Design review of a minibinder against a bacterial DUF4326 domain-containing protein

The binder covered a largely polar surface of the target, a bacterial DUF4326 domain-containing protein. The patch consisted mostly of loops, with lysines, arginines and asparagines set among a few aromatic and aliphatic side chains.

Target sequence, possibly one domain of the protein: MDVLKVELQNTLVDTNDSNLKKKALDKPIEVVNFYKIGKQIPEDGVYIGRANRNFNLTDSIFANPFPMKDQSEDERTRVITEYKDWFWKQMADKQISKQDLMTLAGKKLVCYCAKLRCHGDVLKETVELLMNNEAEFNNKVKQLQDNKNKVKP

Starting binder, a helical design of 79 residues: QRPLTRAERAVFRFFFRQLRAVEPEMSRREALRYFRAFLREEVRAGILDPEQFRNWSLDERMQAATGFIVDRLERREAQ

In silico complex, binder last:
């Protein structure tokens, strides 16, 4: 009974023909706080921070390379703004692929920051854009690639 | 309630400065209450060692301070 209902609903979802759309419908991406979840990376979690030897964590490819100088709102805005610009350039330069981004689908993004704004919010938005509107994602990447070719010093 | 050690005071000084950047009206006395609760839990769990904190990079210290600030916000909302 429950198994039959689940199988029918899974069949209906599969009619989308898009694995990317199916993942977006299955589970939302959530930014979570490392200290709040017991200072361990859960099975459904991805660490998105910089290296931290105190917890045997190595740099994530998703880490924000722009450290805050203090916890002020101005600094938080600066590092998030700089991260967003830098991260899109990484994708335009093919240093981060769609496959890399899709590893975050349905995952808990583990950082030090939630409830506070951070680069995890940028990652969530970017992956959700790829999942929900790949054409727009591709257009943004192409625009950045075209601008690089036009403005080469 | 025991006095903080020298190492613990150094951690508190850093954490308090960062907490005040988020909550400018936070008093030292109130911040110390939250710090003592946080320290008890983190030291007992073996996660924070105040004697080693000065050897941490600024980045690692800032990551821990973010954890303290979020813990403070969680405790405030639970009140």
């Amino acid at each position: 009974m429950d198994v039959l209902k689940v199988e029918l609903q899974n069949t209906l979802v599969d009619t989308n023909d898009s694995n990317l759309k199916k993942k977006a419908l299955d589970k939302p991406i959530e930014v979570v706080n490392f200290y709040k979840i017991g200072k361990q990376i859960p099975e459904d979690g991805v660490y998105i921070g910089r290296a931290n030897r105190n917890f045997n964590l190595t740099d994530s490819i998703f880490a924000n390379p722009f450290p805050m100088k203090d916890q002020s709102e101005d600094e938080r805005t600066r590092v998030i703004t700089e991260y967003k610009d830098w991260f899109w350039k990484q994708m335009a330069d093919k240093q981060i692929s769609k496959q890399d981004l899709m590893t975050l689908a349905g995952k808990k993004l583990v950082c030090y920051c939630a409830k506070l704004r951070c680069h995890g919010d940028v990652l969530k938005e970017t992956v959700e854009l790829l999942m929900n509107n790949e054409a727009e994602f591709n257009n943004k990447v192409k625009q950045l690639q075209d601008n690089k070719n036009k403005v080469k010093p | 309630q025991r006095p903080l050690t020298r190492a613990e005071r150094a951690v508190f000084r850093f954490f308090f400065r960062q907490l005040r950047a988020v909550e400018p009206e936070m008093s030292r006395r109130e911040a110390l209450r939250y710090f003592r609760a946080f320290l008890r839990e983190e030291v007992r769990a073996g996660i924070l060692d105040p004697e080693q904190f000065r050897n941490w990079s600024l980045d690692e210290r800032m990551q821990a301070a973010t954890g303290f600030i979020v813990d403070r916000l969680e405790r405030r909302e639970a009140q």

Binder helix 4 lay against target Lys36, Arg50 to Arg53, and the loop from Tyr112 to Leu116. Helix 1 met the target around Gln71, and helix 2 reached target Lys39. A script chose the substitutions and applied them to the incumbent, the best design so far. All structures and effects on binding were computed from a model of the interface, and none was measured.

Variant 1. A21S and M62K changed helices 1 and 4, where binder Ala21 had rested against target Gln71 and Ser72, and binder Met62 against target Asp70 and Gln71. Relative to the incumbent, the pair made a poorer predicted binder. Ser21 and Lys62 hydrogen-bonded to the target backbone at Gln71 and Met68 respectively, but the methionine's packing vanished and binder Gln18 lost its hydrogen bond. Those losses may have outweighed the gains.

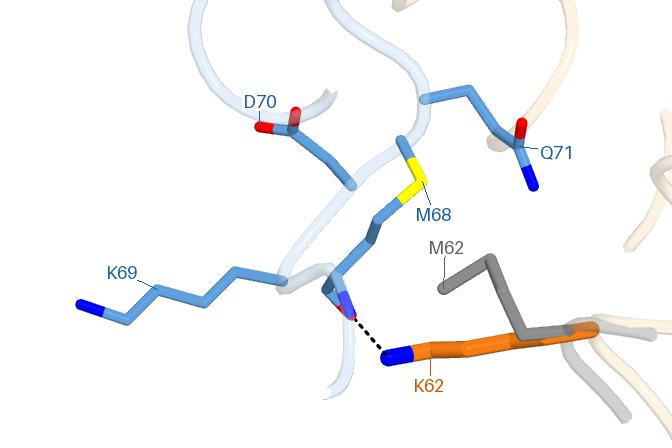
M62K beside target Met68, Asp70 and Gln71, with the old side chain gray, the new one orange and target residues blue. In every panel, a dashed line is a polar contact in that particular model; the text counts only contacts that most of the models share.

Variant 2. L73F enlarged a helix 4 leucine that had only grazed target Lys115 and Leu116. The computed outcome against the incumbent was negative for binding. The ring settled on target Leu116, while binder Ile47, Asp59 and Glu74 lost packing against target Phe55, Arg50 and Lys36 respectively. Although other contacts formed, the added bulk may have shifted the binder unfavorably.

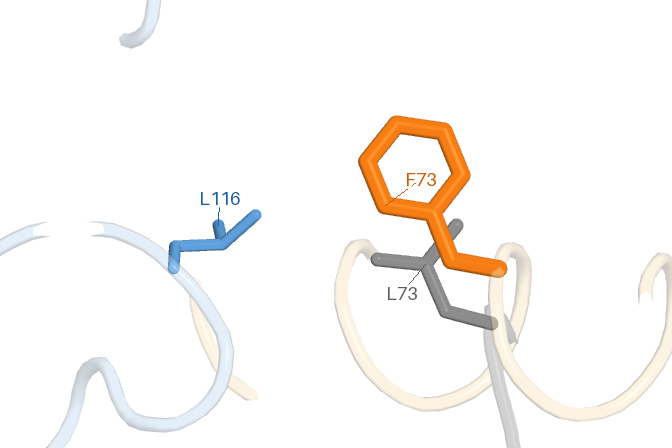
L73F beside target Leu116.

Variant 3. V70Y and E74Y replaced a helix 4 valine lying against target Ala114 and Leu116 and a glutamate paired with target Lys36. The comparison with the incumbent came out worse in the model. Both tyrosines touched target Lys36, and Tyr70 also reached target Asn33, but the salt bridge and the valine's contact with Leu116 were gone. Either loss could have contributed.

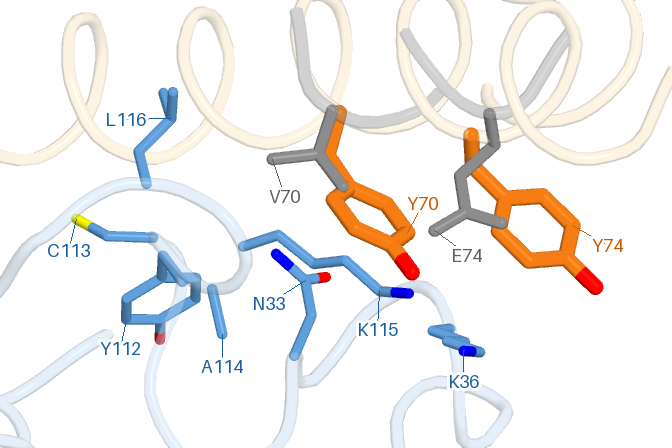
V70Y and E74Y near target Asn33, Lys36, Ala114 and Leu116.

Variant 4. Q63D and V70A shortened two helix 4 residues. Gln63 had hydrogen-bonded to target Asn52 and leaned on Tyr112, while Val70 had covered target Ala114 and Leu116. The pair was predicted to bind more poorly than the incumbent. Asp63 kept only target Tyr112 and Ala70 only target Leu116, suggesting insufficient reach, though the two effects could not be separated.

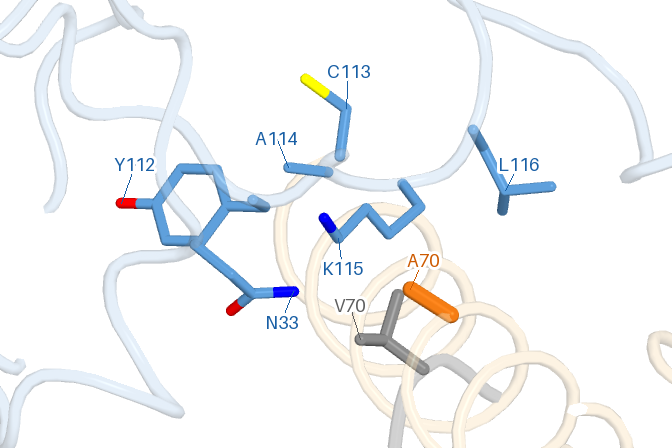
V70A near target Ala114 and Leu116.

Variant 5. T66S removed a methyl group from a helix 4 threonine that had hydrogen-bonded to target Gln71 and touched Tyr112 and Cys113. Computed against the incumbent, the effect on binding was positive, and T66S was carried forward. Serine kept the hydrogen bond and the Tyr112 contact, while binder Phe38 and Leu73 gained contacts with target Tyr35 and Leu116 respectively. The smaller residue may have let this design settle more closely.

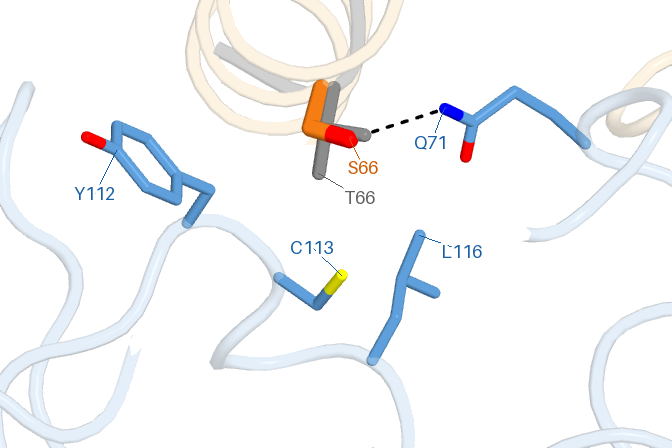
T66S among target Gln71, Tyr112 and Cys113.

Variant 6. E42Q neutralized a helix 2 glutamate that had lain against target Tyr35 and formed a salt bridge with Lys39. The model rated it about equal to the incumbent, which was retained. Gln42 only brushed target Tyr35, while binder Ile47 picked up target Tyr35 and Gly38. The salt bridge therefore seemed dispensable here, at least with a similarly shaped polar replacement.

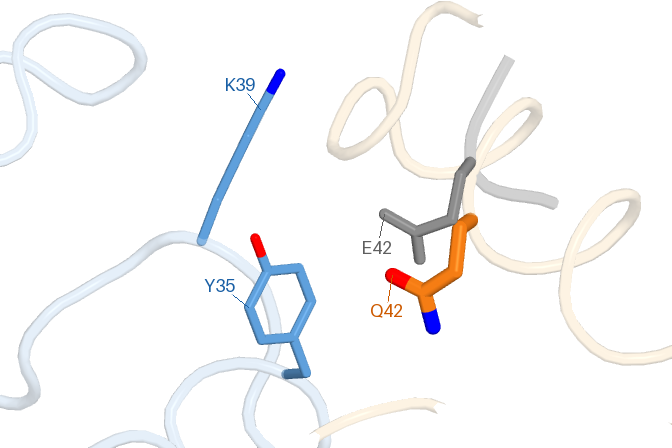
E42Q beside target Tyr35 and Lys39.

Variant 7. P50A and S66N altered a helix 3 proline with no lasting target contact and the helix 4 serine engaging target Gln71 and Tyr112. Relative to the incumbent, they made a poorer predicted binder. Ala50 stayed off the target, and Asn66 kept the serine's partners and added target Cys113, but binder Val22 and Phe38 lost contacts. Either the larger residue at 66 or the removal of a rigid proline could have disturbed the fit.

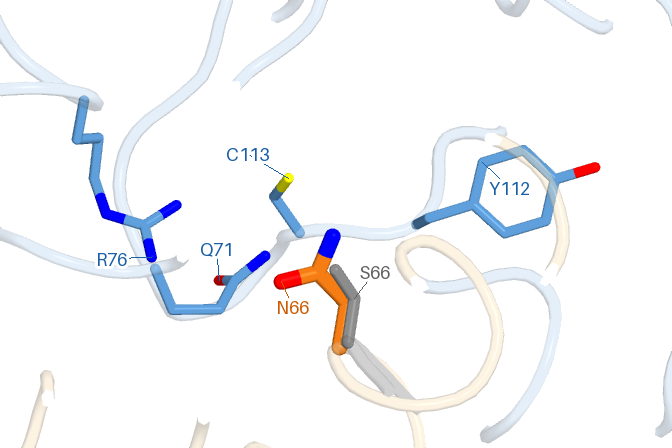
S66N among target Gln71, Arg76, Tyr112 and Cys113.

Variant 8. L58Y replaced a leucine early in helix 4 that had made no consistent contact with the target. The computed outcome was positive for binding, and this variant became the incumbent. Tyr58 hydrogen-bonded to the backbone of target Met68 and Lys69, and binder Gln63 gained a bond to the backbone of target Arg50. Tyrosine's length and hydroxyl probably gave access to polar groups that leucine could not use.

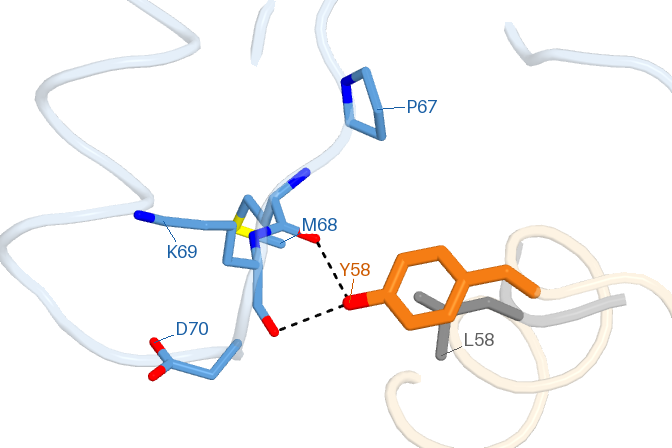
L58Y beside target Pro67, Met68, Lys69 and Asp70.

Variant 9. A64V enlarged a helix 4 alanine in glancing contact with target Tyr35. The model placed it below the incumbent. Valine engaged that tyrosine no further, and binder Ala21 moved from target Gln71 to Asp70. The contacts did not explain the result well, though valine's branching near the backbone may have destabilized the helix.

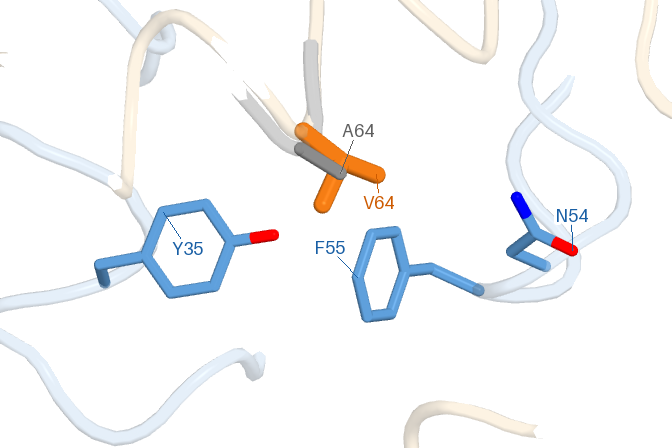
A64V near target Tyr35, Asn54 and Phe55.

Variant 10. Q18H changed a helix 1 glutamine that had rested on target Asp70 and Gln71 and hydrogen-bonded to the latter's backbone. It made a weaker predicted binder than the incumbent. Histidine preserved the packing but not the bond, perhaps because its rigid ring could not place a donor where the flexible amide had. A new salt bridge between binder Asp71 and target Lys36 apparently did not compensate.

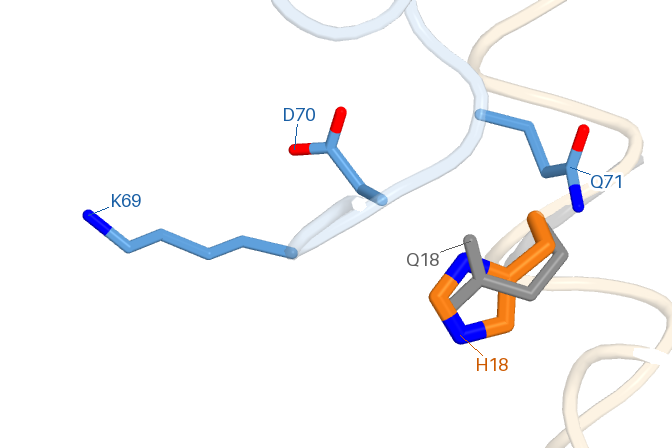
Q18H beside target Lys69, Asp70 and Gln71.

Variant 11. A64F put an aromatic ring on the helix 4 alanine that had skimmed target Tyr35. The computed effect on binding was flat, and the incumbent stayed. Phe64 reached target Asn54 and Phe55, but binder Trp56 and Phe38 lost their packing on target Asn54 and Tyr35 respectively. The site seemed to have room for a large residue, at the price of existing contacts.

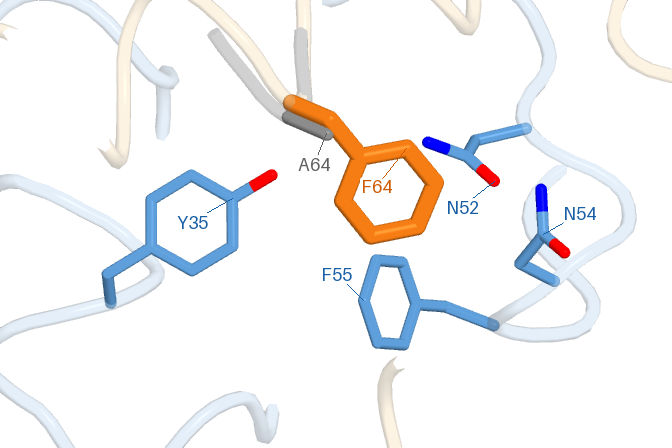
A64F near target Tyr35, Asn54 and Phe55.

Variant 12. V22Y enlarged a helix 1 valine touching target Gln71, and S66T reverted the helix 4 serine that had bonded to that glutamine and touched target Tyr112. The model rated the pair above the incumbent, and both were carried forward. Tyr22 now hydrogen-bonded to target Gln71 and reached Leu116, while Thr66 lay against target Tyr112 and Cys113. Binder Glu42 gained a bond to target Tyr35, and binder Gln18 lost its contacts. Tyrosine may have taken over the polar role of position 66, but neither substitution was tested alone in this background.

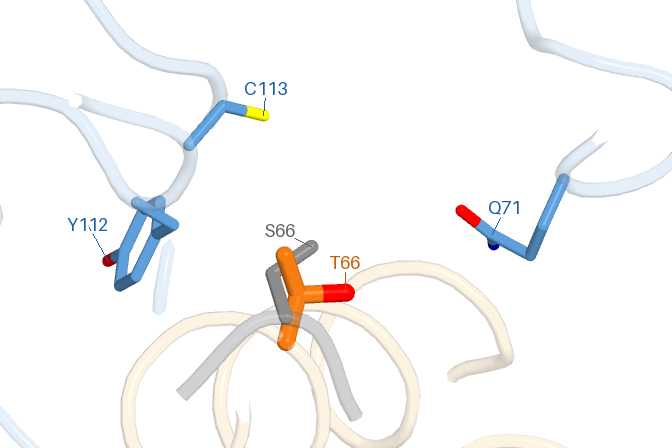
S66T among target Gln71, Tyr112 and Cys113.

Variant 13. Q63E placed a charge on the helix 4 glutamine that had hydrogen-bonded to target Asn52 and the Arg50 backbone while touching Tyr112. Relative to the incumbent, it made a far poorer predicted binder. Glutamate kept the bond to Asn52 and the Tyr112 contact, but lost the backbone bond and the packing against Asn52. The likely cause was that an amide can donate a hydrogen bond to a backbone carbonyl, whereas a carboxylate cannot.

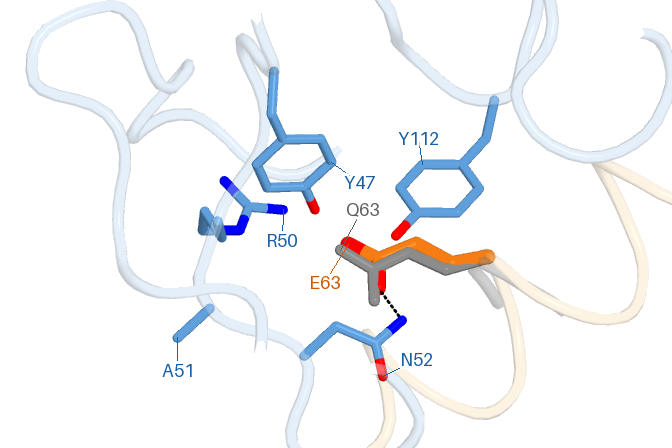
Q63E among target Arg50, Asn52 and Tyr112.

Variant 14. Y58I and V70F changed helix 4, where Tyr58 by then only grazed target Met68 and Val70 rested on target Leu116. The computed outcome against the incumbent was strongly negative for binding. Ile58 made no stable target contact, and Phe70 found no partner beyond the valine's. These modest changes did not explain so large a drop, although crowding at 70 or loss of the tyrosine could have contributed.

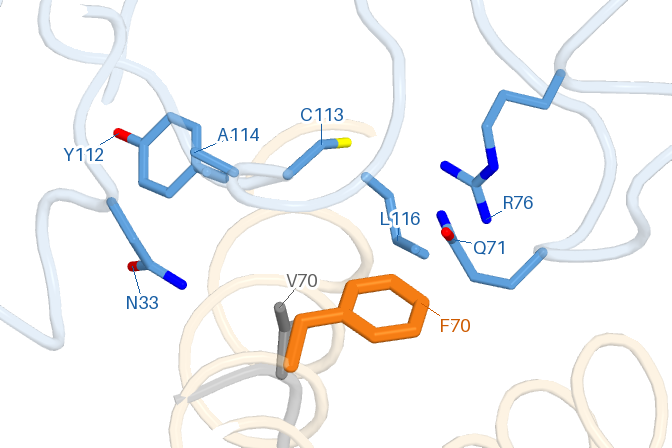
V70F near target Tyr112, Cys113, Ala114 and Leu116.

Variant 15. D71S shortened a helix 4 aspartate lying against target Tyr35 and Lys36. The prediction came out worse than for the incumbent. Serine touched both residues as well, so the contacts offered no explanation. Removing a negative charge beside the target's lysine may have weakened electrostatic attraction.

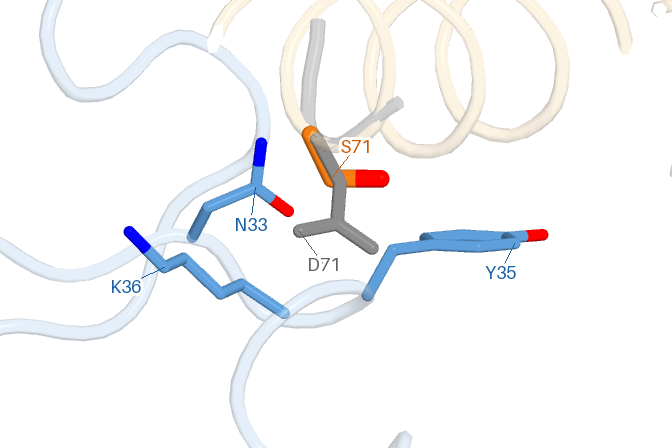
D71S beside target Asn33, Tyr35 and Lys36.

Variant 16. Y22K replaced the helix 1 tyrosine that had bonded to target Gln71 and covered Leu116. It was predicted to bind less well than the incumbent. Lysine traded both contacts for a salt bridge with target Glu73. Binder Gln18 regained its contacts, but binder Glu42 let go of target Tyr35. A ring with a hydroxyl seemed to suit this site better than a flexible charge.

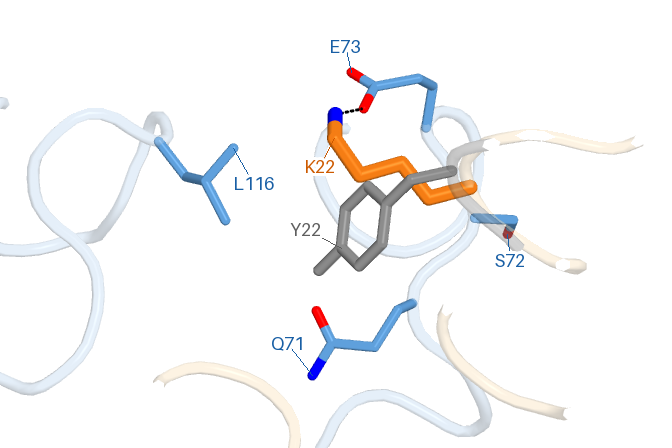
Y22K near target Gln71, Glu73 and Leu116, with the old binder laid onto the new pose.

Variant 17. E42M and D59E altered two acidic residues. Glu42 on helix 2 had bonded to target Tyr35 and paired with Lys39, and Asp59 on helix 4 had paired with target Arg50. Computed against the incumbent, the effect on binding was negative. Glu59 preserved its salt bridge, Met42 kept only packing on target Tyr35, and binder Tyr22 lost its bond to target Gln71. Lost polarity at 42 was a plausible cause, but was not isolated.

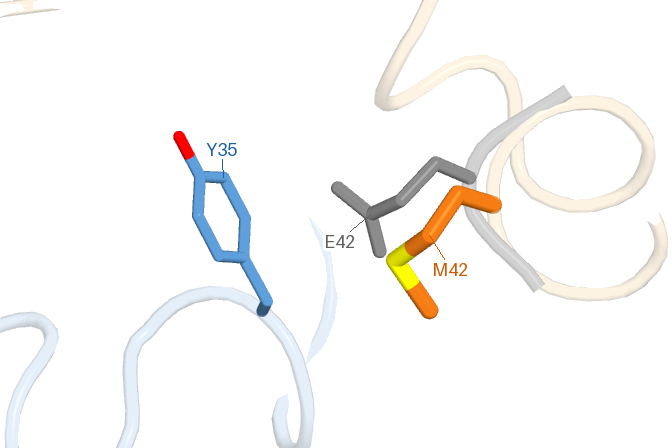
E42M beside target Tyr35, with the old binder laid onto the new pose.

Variant 18. E74D shortened the helix 4 glutamate paired with target Lys36. The model judged it equivalent to the incumbent, and it was not adopted. Aspartate held the salt bridge and also touched target Lys115, suggesting that either acid could serve here.

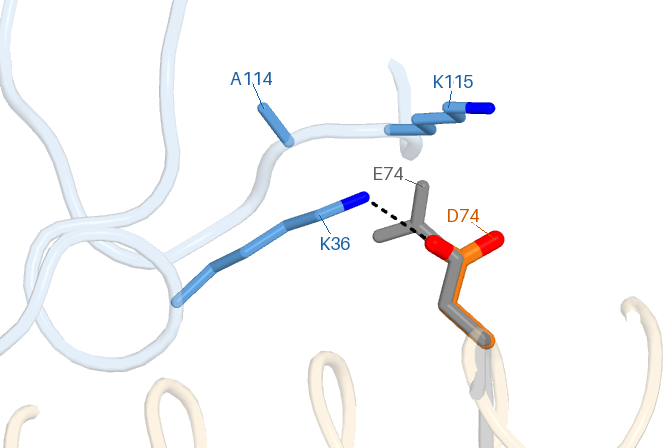
E74D near target Lys36, Ala114 and Lys115.

Variant 19. E42I put a branched hydrophobic residue on helix 2 in place of the glutamate engaging target Tyr35 and Lys39. Relative to the incumbent, it made a far poorer predicted binder. Isoleucine still lay against the tyrosine but formed neither the hydrogen bond nor the salt bridge. Since glutamine had been tolerated in an earlier background, lost polarity or awkward branching seemed a likelier cause than lost charge alone.

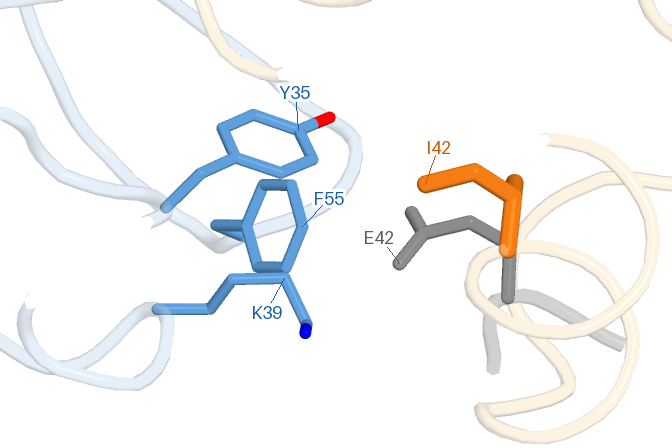
E42I near target Tyr35, Lys39 and Phe55.

The best design overall was variant 12, which differed from the start only by V22Y and L58Y, since position 66 had returned to threonine. It was predicted to bind far better than the starting design, and its interface was modelled with confidence.

Final binder: QRPLTRAERAVFRFFFRQLRAYEPEMSRREALRYFRAFLREEVRAGILDPEQFRNWSYDERMQAATGFIVDRLERREAQ

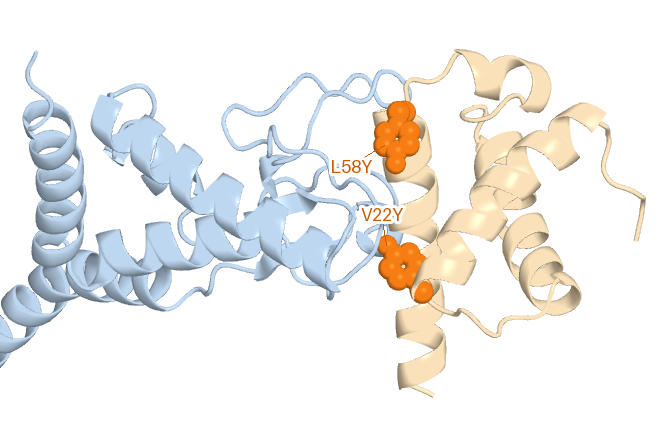
The final complex, with the target pale blue, the binder pale orange and side chains that differ from the start as orange spheres.

The predictions favored an interface carried by binder helix 4. They called for glutamine at 63, probably as a donor to the backbone of target Arg50, and acidic residues at 59, 60, 71 and 74 faced target Arg50, Arg53 and Lys36 in the best design. A small hydroxyl-bearing residue suited position 66 beside target Tyr112. Valine remained the choice at 70 against target Leu116, although its replacements were tested only alongside other substitutions. Tyrosine was favored at 58, even though its hydrogen bonds did not persist in the final model.

Outside helix 4, the predictions favored tyrosine at binder position 22, spanning target Gln71 and Leu116, and a long polar residue such as glutamate at 42, beside target Tyr35 and Lys39. The clearest single changes to avoid were glutamate at 63 and isoleucine at 42, followed by lysine at 22, serine at 71, valine at 64, phenylalanine at 73 and histidine at 18. The combination of Y58I and V70F was also strongly disfavored. A new contact alone was a poor guide to predicted binding, because it often came at the expense of others.